Fitting a small helical binder onto a greasy, arginine-edged acyltransferase surface

The target is an acyltransferase from Actinomycetota, and the site of interest is a chemically mixed one. Much of it is helix surface lined with leucine, valine, alanine and phenylalanine, which offers a binder oily ground to cover. Around that ground sit a lysine and several arginines, whose charges need a partner or at least water. A binder has to bury the first kind of surface without mistreating the second. Here a three-helix minibinder of 64 residues takes on the job.

Everything said here about structure and binding comes from computation; none of it has been measured at the bench.

Target: MPVADLLARWAPPKAAVLNLFVNRIPFVGLRMRAYGAFGVRFAEAGSGMLMLGAEVWSPQLLEFGRGSIVGRGCIVDARGGIRIGDHVNIGSETILMTAKHEVQDPDFGGTYEPITIGDRVWIATRATVLGGVTLGEGAVVAAGAVVTSDVAPYTIVGGVPARPIGERTRDLRYRLGYRANWV

Starting binder: MDEEFLDDEEQFLYALFKIAKDKAKKNGNKDLATIVEILGQGYYAFRNGADKDTVLSDIRAILS

Predicted starting complex, target first:
Amino acid sequence: MPVADLLARWAPPKAAVLNLFVNRIPFVGLRMRAYGAFGVRFAEAGSGMLMLGAEVWSPQLLEFGRGSIVGRGCIVDARGGIRIGDHVNIGSETILMTAKHEVQDPDFGGTYEPITIGDRVWIATRATVLGGVTLGEGAVVAAGAVVTSDVAPYTIVGGVPARPIGERTRDLRYRLGYRANWV
Amino acid sequence: MDEEFLDDEEQFLYALFKIAKDKAKKNGNKDLATIVEILGQGYYAFRNGADKDTVLSDIRAILS
Repeated sequence: MPVADLLARWAPPKAAVLNLFVNRIPFVGLRMRAYGAFGVRFAEAGSGMLMLGAEVWSPQLLEFGRGSIVGRGCIVDARGGIRIGDHVNIGSETILMTAKHEVQDPDFGGTYEPITIGDRVWIATRATVLGGVTLGEGAVVAAGAVVTSDVAPYTIVGGVPARPIGERTRDLRYRLGYRANWV
Repeated sequence: MDEEFLDDEEQFLYALFKIAKDKAKKNGNKDLATIVEILGQGYYAFRNGADKDTVLSDIRAILS
């Protein structure tokens, strides 16, 4: 059997190509262009980054703002739609999960609810953000937090479930954008 | 990346990534999704036991 027939026989879904191959491309420019070709919508091509090892589900439902960075090993499950604003930093191994099941559903039905992340939000390492949540501009999610409800702008939340633990300055002047080239 | 420290799978992946890089340089974004899908399918075939040199030969023929 020719290998070309084997390749056709072993045609994995696009999600498998993204999450077994694309997310391991070490050349940042190529990796990000591949994400765009698979449907991720960028406000400014080339300005932000999905770092190595991130998983993306339903890339066509992911909007990605200028300069924003999704850290290593994150899960970006956009089946319910995810909008990431400008200059957002999402720490390593964070989970953005738009899919859920209702506890009281006797048939274990699935639903999808969107996640909206405002400009200059900072989500620290190994956080979880559930579907239906809006993170207001400038909000901070502490490491390990599980966010089940909206977070007001410039509010710092932490814990499981996440609760307000402080406020952030509104005087945020940074711009993000990360480039690393493999030659 | 120093290829001397890569195992067989990593060496194969690097070869595929080089093909993708060279095609993207030559063609820009034209057909990039299709090219990346073919390369990812080749990697998947390798993961499932296909011979890496045979997969590379077929990929080069398909993409020529």

In the starting model, helices 1 and 2 of the binder do most of the work. Binder Phe17 packs against target Phe21, Arg24, Ile25 and Pro26, while binder Leu13, Leu16 and Leu39 also rest on Phe21. At the rim, binder Glu9 forms a salt bridge with target Arg24, and the backbones of binder Ala24 and Gly28 hydrogen-bond to target Arg33. Helix 3 adds a smaller contact around target Val3. Each candidate below changes the running best, and a mutation is kept only if it is predicted to improve on it.

The first candidate is T54E, on helix 3. Binder Thr54 sits at the edge of the interface, with only slight contact to target Val3. Explain whether the T54E variant gains or loses affinity for the target compared with the running best, which for now is the starting design.

Prediction: Neither; affinity is about conserved, and the starting design stays as the running best. Glu54 makes no steady contact with the target. Since Thr54 had little contact to lose, a small effect is reasonable.

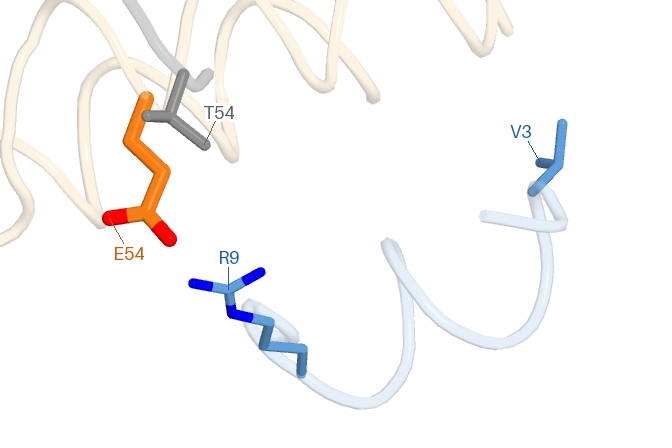
Close-up of T54E with target residues Val3 and Arg9; the old side chain is gray, the new one orange and the target's residues blue. Each close-up shows one of several predicted models, with close polar atoms joined by dashes; only those that persist from model to model count as bonds in the text.

Next comes Y44L, on helix 2. Binder Tyr44 lays its ring against target Trp10 and Pro12. Does the Y44L variant show enhanced affinity over the running best?

Prediction: Yes, enhanced, and Y44L is carried forward. Leu44 keeps Pro12 and now also packs on target Ala16, Val17 and Leu20, though the salt bridge between binder Glu9 and target Arg24 is absent from this model. The likely reason is that a compact, fully oily side chain suits this aliphatic patch better than a tyrosine with its polar hydroxyl.

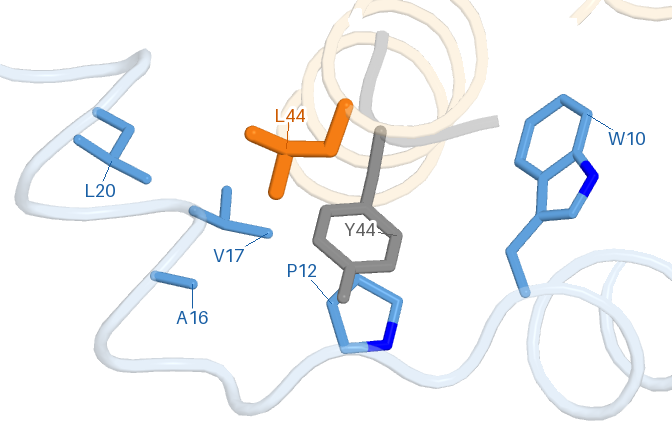
Close-up of Y44L with target residues Trp10, Pro12, Ala16, Val17 and Leu20.

With Leu44 in place, the next candidate is V36R, also on helix 2. Binder Val36 packs among target Phe21, Ala34 and Phe38. After V36R, how well does this binder bind?

Prediction: Probably much less well than before, so the running best is unchanged. The model gives no trustworthy placement for the variant, so there are no new contacts to interpret. A plausible reason is that a long, charged side chain is costly to bury among oily neighbors.

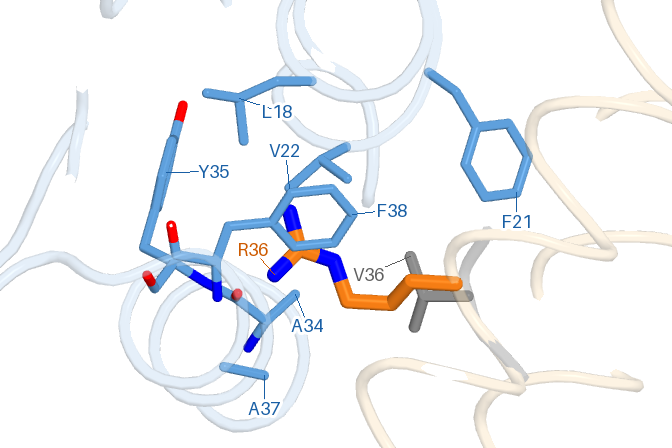
Close-up of V36R, laid onto the earlier design's pose, with target residues Leu18, Phe21, Val22, Ala34, Tyr35, Ala37 and Phe38.

D58E returns to helix 3. In the running best, binder Asp58 has only a marginal contact with target Met1. Explain whether the D58E variant gains or loses affinity for the target compared with the running best.

Prediction: Neither; affinity is roughly conserved, and Asp58 stays. Glu58 packs on target Val3. The mutation keeps the negative charge and adds only a little length, which probably explains why so little changes.

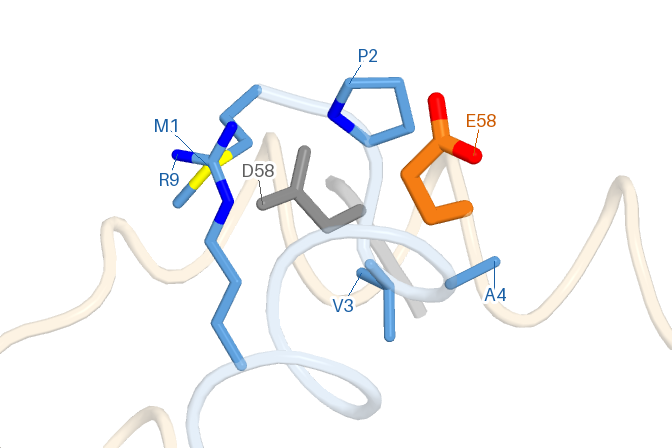
Close-up of D58E with target residues Met1, Pro2, Val3, Ala4 and Arg9.

F17M changes the residue on helix 1 that touches target Phe21, Arg24, Ile25 and Pro26. Does the F17M variant, which swaps an aromatic side chain for a flexible oily one, show enhanced affinity over the running best?

Prediction: No, strongly diminished, and Phe17 is retained. Met17 still packs on the same four target residues, so the list of contacts does not account for the drop. One possibility is that the flat, rigid ring fills this spot in a way methionine cannot.

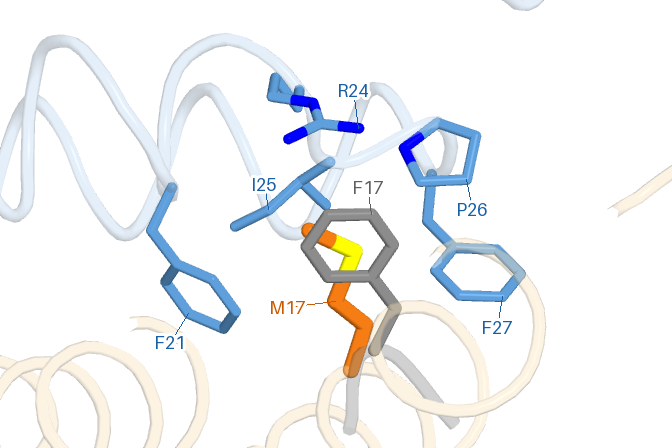
Close-up of F17M with target residues Phe21, Arg24, Ile25, Pro26 and Phe27.

Further along helix 1, binder Lys21 rests against target Phe27. The candidate is K21Q, which removes the positive charge. After K21Q, how well does this binder bind?

Prediction: Probably about as well as before, and the running best does not change. Gln21 also packs on Phe27, and binder Lys18 now joins it there. The shared contact suggests that the charge itself matters little at this position.

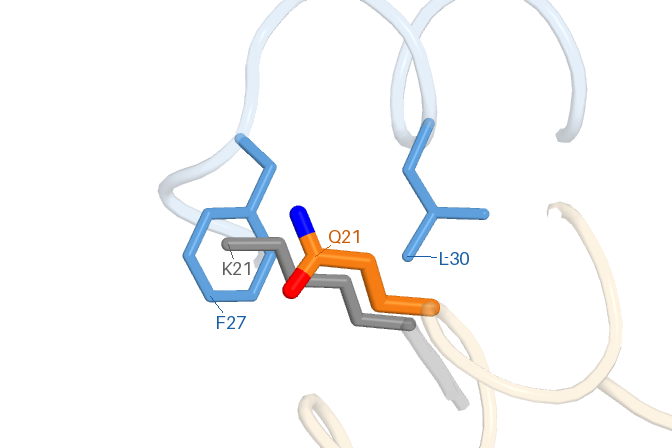
Close-up of K21Q with target residues Phe27 and Leu30.

G40W puts the largest side chain where there was none. Binder Gly40, on helix 2, comes just within reach of target Val17 and Phe21. Explain whether the G40W variant gains or loses affinity for the target compared with the running best.

Prediction: It loses affinity, by a wide margin, and Gly40 stays. The variant has no reliable modelled position, so its contacts cannot be read. Most likely there is simply no room for an indole where the helix runs close to the target.

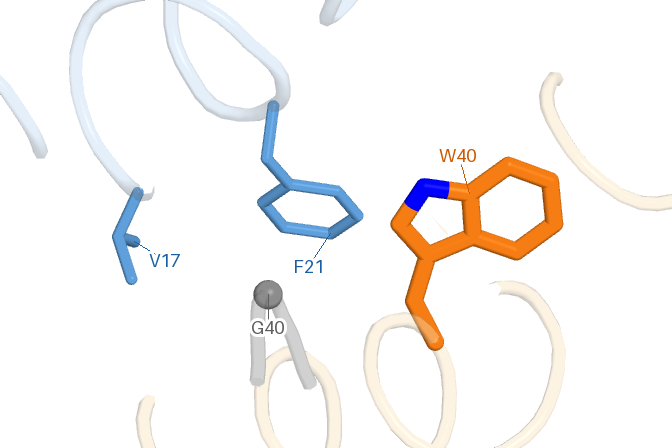
Close-up of G40W, laid onto the earlier design's pose, with target residues Val17 and Phe21.

A24E adds a negative charge near an arginine. Binder Ala24, on helix 1, contributes a hydrogen bond from its backbone to target Arg33. Does the A24E variant show enhanced affinity over the running best?

Prediction: No, diminished, and Ala24 is kept. On paper the new contacts look good: Glu24 forms a salt bridge with Arg33 and packs on it and on target Leu30, while binder Asn48 packs on target Trp10. The backbone hydrogen bond no longer appears, however, and its loss may outweigh what the side chain gains.

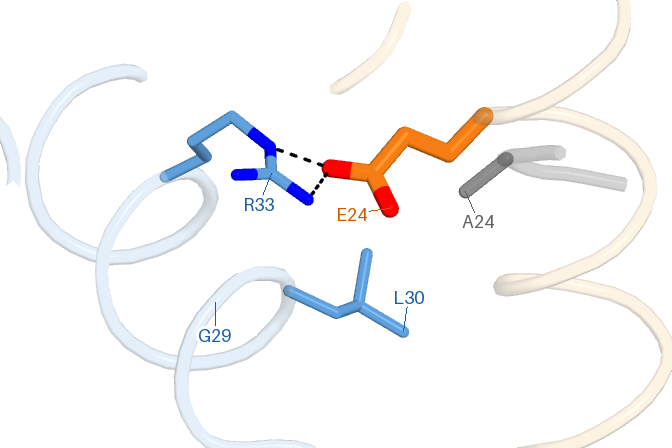
Close-up of A24E with target residues Gly29, Leu30 and Arg33.

Binder Arg47, on helix 2, lies near target Arg24, so two positive charges face each other. R47W removes one of them and brings in a large aromatic ring. After R47W, how well does this binder bind?

Prediction: Probably much less well than before, and Arg47 remains. Trp47 packs on target Leu20, and the like-charge pairing is gone, so the contacts alone do not explain the result. The bulk of the ring may disturb the fit around it.

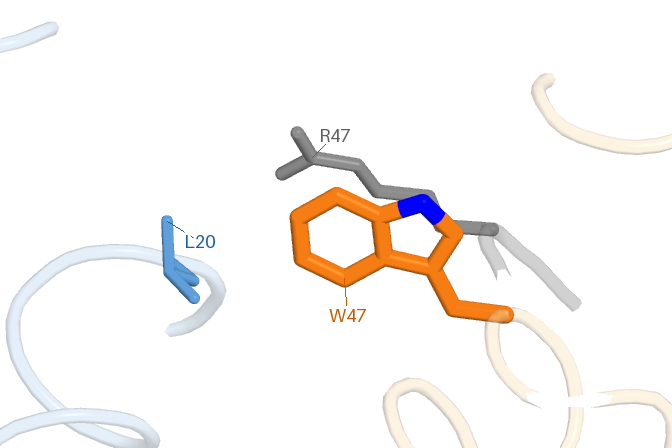
Close-up of R47W with target residue Leu20.

L39F swaps one oily side chain for a larger one. Binder Leu39, on helix 2, packs on target Phe21. Explain whether the L39F variant gains or loses affinity for the target compared with the running best.

Prediction: It loses affinity, again by a wide margin, and Leu39 stays. The model cannot place this variant with confidence. Phenylalanine is just as oily, so size or shape is the more likely problem.

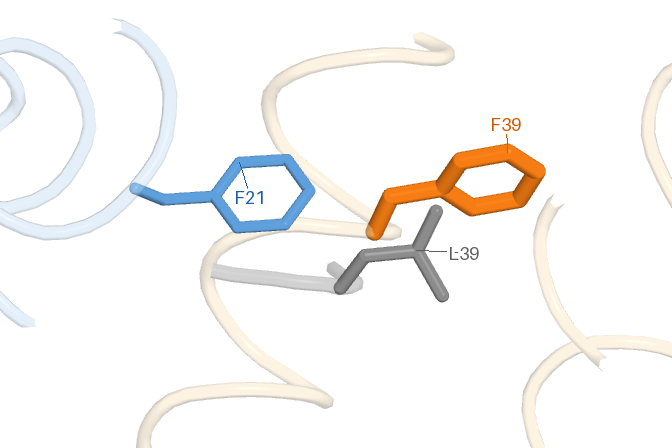
Close-up of L39F with target residue Phe21.

V36L revisits the position between target Phe21, Ala34 and Phe38, this time keeping it oily and making the side chain slightly longer. Does the V36L variant show enhanced affinity over the running best?

Prediction: Yes, enhanced, and the running best now carries Y44L/V36L. Leu36 packs on Ala34 and Phe38, while Phe21 drops off its list of contacts. The extra carbon probably fills the space beside those two residues better than valine does.

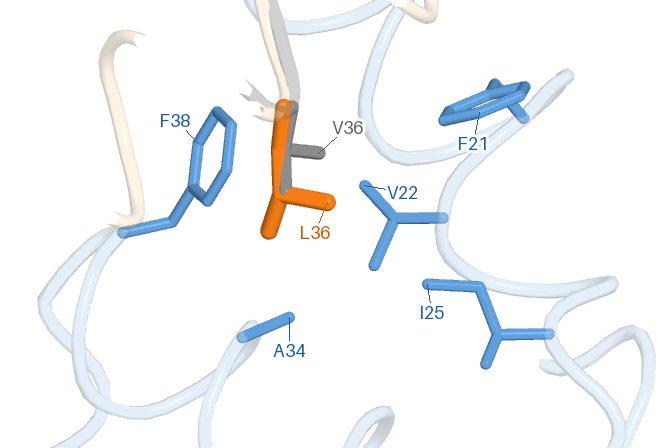
Close-up of V36L with target residues Phe21, Val22, Ile25, Ala34 and Phe38.

Binder Ala45, on helix 2, has no steady contact with the target. A45V makes it slightly larger and branched. After A45V, how well does this binder bind?

Prediction: Probably much less well than before, so Ala45 stays. The variant has no dependable pose, and the old residue's lack of contacts leaves the size of the drop unexplained. Added bulk may be upsetting how the binder's own helices pack.

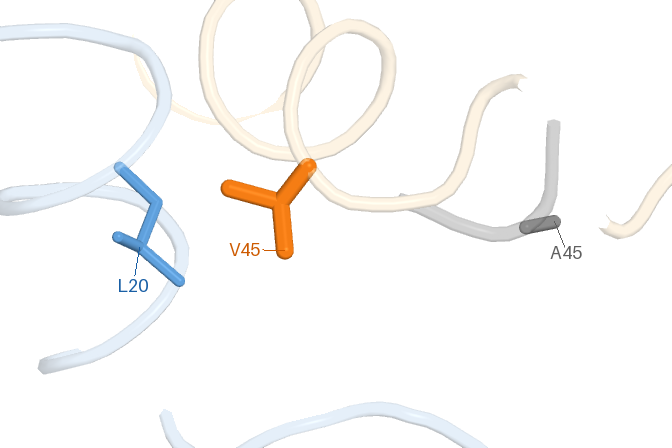
Close-up of A45V, laid onto the earlier design's pose, with target residue Leu20.

L16Q puts a polar side chain on helix 1 where binder Leu16 packs on target Phe21. Explain whether the L16Q variant gains or loses affinity for the target compared with the running best.

Prediction: It loses affinity, and heavily; Leu16 is retained. No believable placement emerges for Gln16. A polar amide is a poor replacement for an oily side chain against a phenylalanine, which is the probable cause.

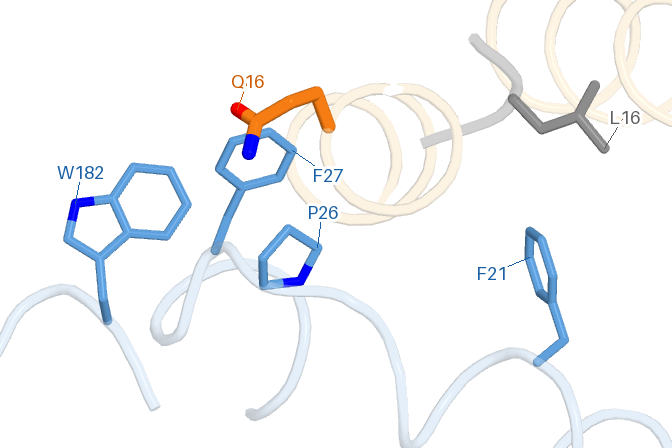
Close-up of L16Q, laid onto the earlier design's pose, with target residues Phe21, Pro26, Phe27 and Trp182.

E37M gives up a charge pair. Binder Glu37, on helix 2, forms a salt bridge with target Lys14 and also packs on Lys14 and Phe38. Does the E37M variant show enhanced affinity over the running best?

Prediction: Yes, enhanced, and the running best becomes Y44L/V36L/E37M. Met37 still packs on Lys14 and Phe38 and adds target Val17. Elsewhere, binder Leu44 picks up target Trp10, while binder Ile62 lets go of Val3. The gain in oily contact probably more than repays the lost salt bridge.

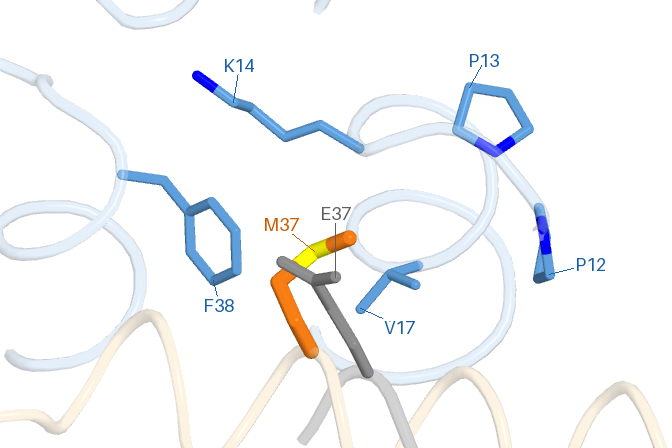
Close-up of E37M with target residues Pro12, Pro13, Lys14, Val17 and Phe38.

L39F comes up again, now in this altered setting. Binder Leu39 still packs on target Phe21, but its neighbors on helix 2 have changed. After L39F, how well does this binder bind?

Prediction: Probably much less well than before, and Leu39 stays. This time the model does show Phe39 packing on Phe21, but binder Leu44 loses its contact with Trp10. That fits the idea that a larger ring here disturbs the packing nearby.

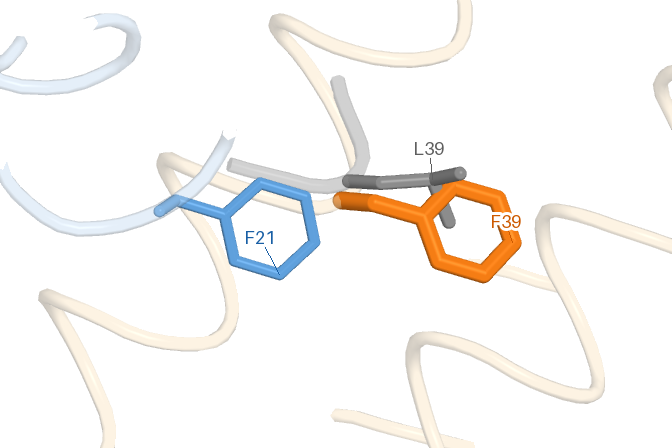
Close-up of L39F in the later running best, with target residue Phe21.

The overall best is therefore the design carrying Y44L/V36L/E37M, predicted to bind far better than the starting binder.

Final binder: MDEEFLDDEEQFLYALFKIAKDKAKKNGNKDLATILMILGQGYLAFRNGADKDTVLSDIRAILS

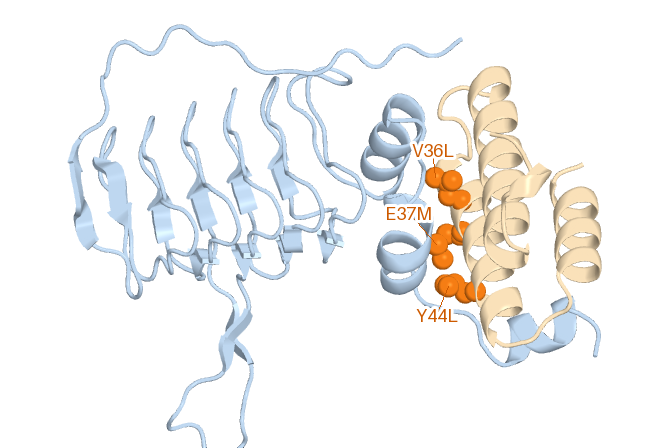
The whole final complex, with the target in pale blue, the binder in pale orange, and the side chains that differ from the start as orange spheres.

What does this target want from a binder? The predictions favor an oily face on helix 2, with side chains of the right size. Leucine at position 44 covers target Pro12, Ala16, Val17 and Leu20, and in the final model Trp10 as well. Leucine at 36 suits Ala34 and Phe38, where valine is acceptable and arginine is not. Methionine at 37 does better than glutamate beside Lys14, Val17 and Phe38, even at the price of a salt bridge.

Around target Phe21, the predictions favor keeping Leu16 and Leu39 as they are: glutamine fails at 16, and phenylalanine fails at 39 in both settings tried. Phe17 should stay aromatic, at least in preference to methionine. Gly40 and Ala45 should stay small, given how badly tryptophan and valine fare there, although the reason at 45 is uncertain.

At the charged rim, Ala24 with its backbone hydrogen bond to target Arg33 is preferred over a glutamate that reaches for the same arginine. Arg47 is best not replaced with tryptophan, despite its awkward closeness to target Arg24. Positions 21, 54 and 58 tolerate the single changes tried, so they look like places with some freedom. The main things to avoid are polar or charged side chains pressed into the oily center, and extra bulk where the helices have no room for it. A new contact, even a salt bridge, is no guarantee of a better predicted binder.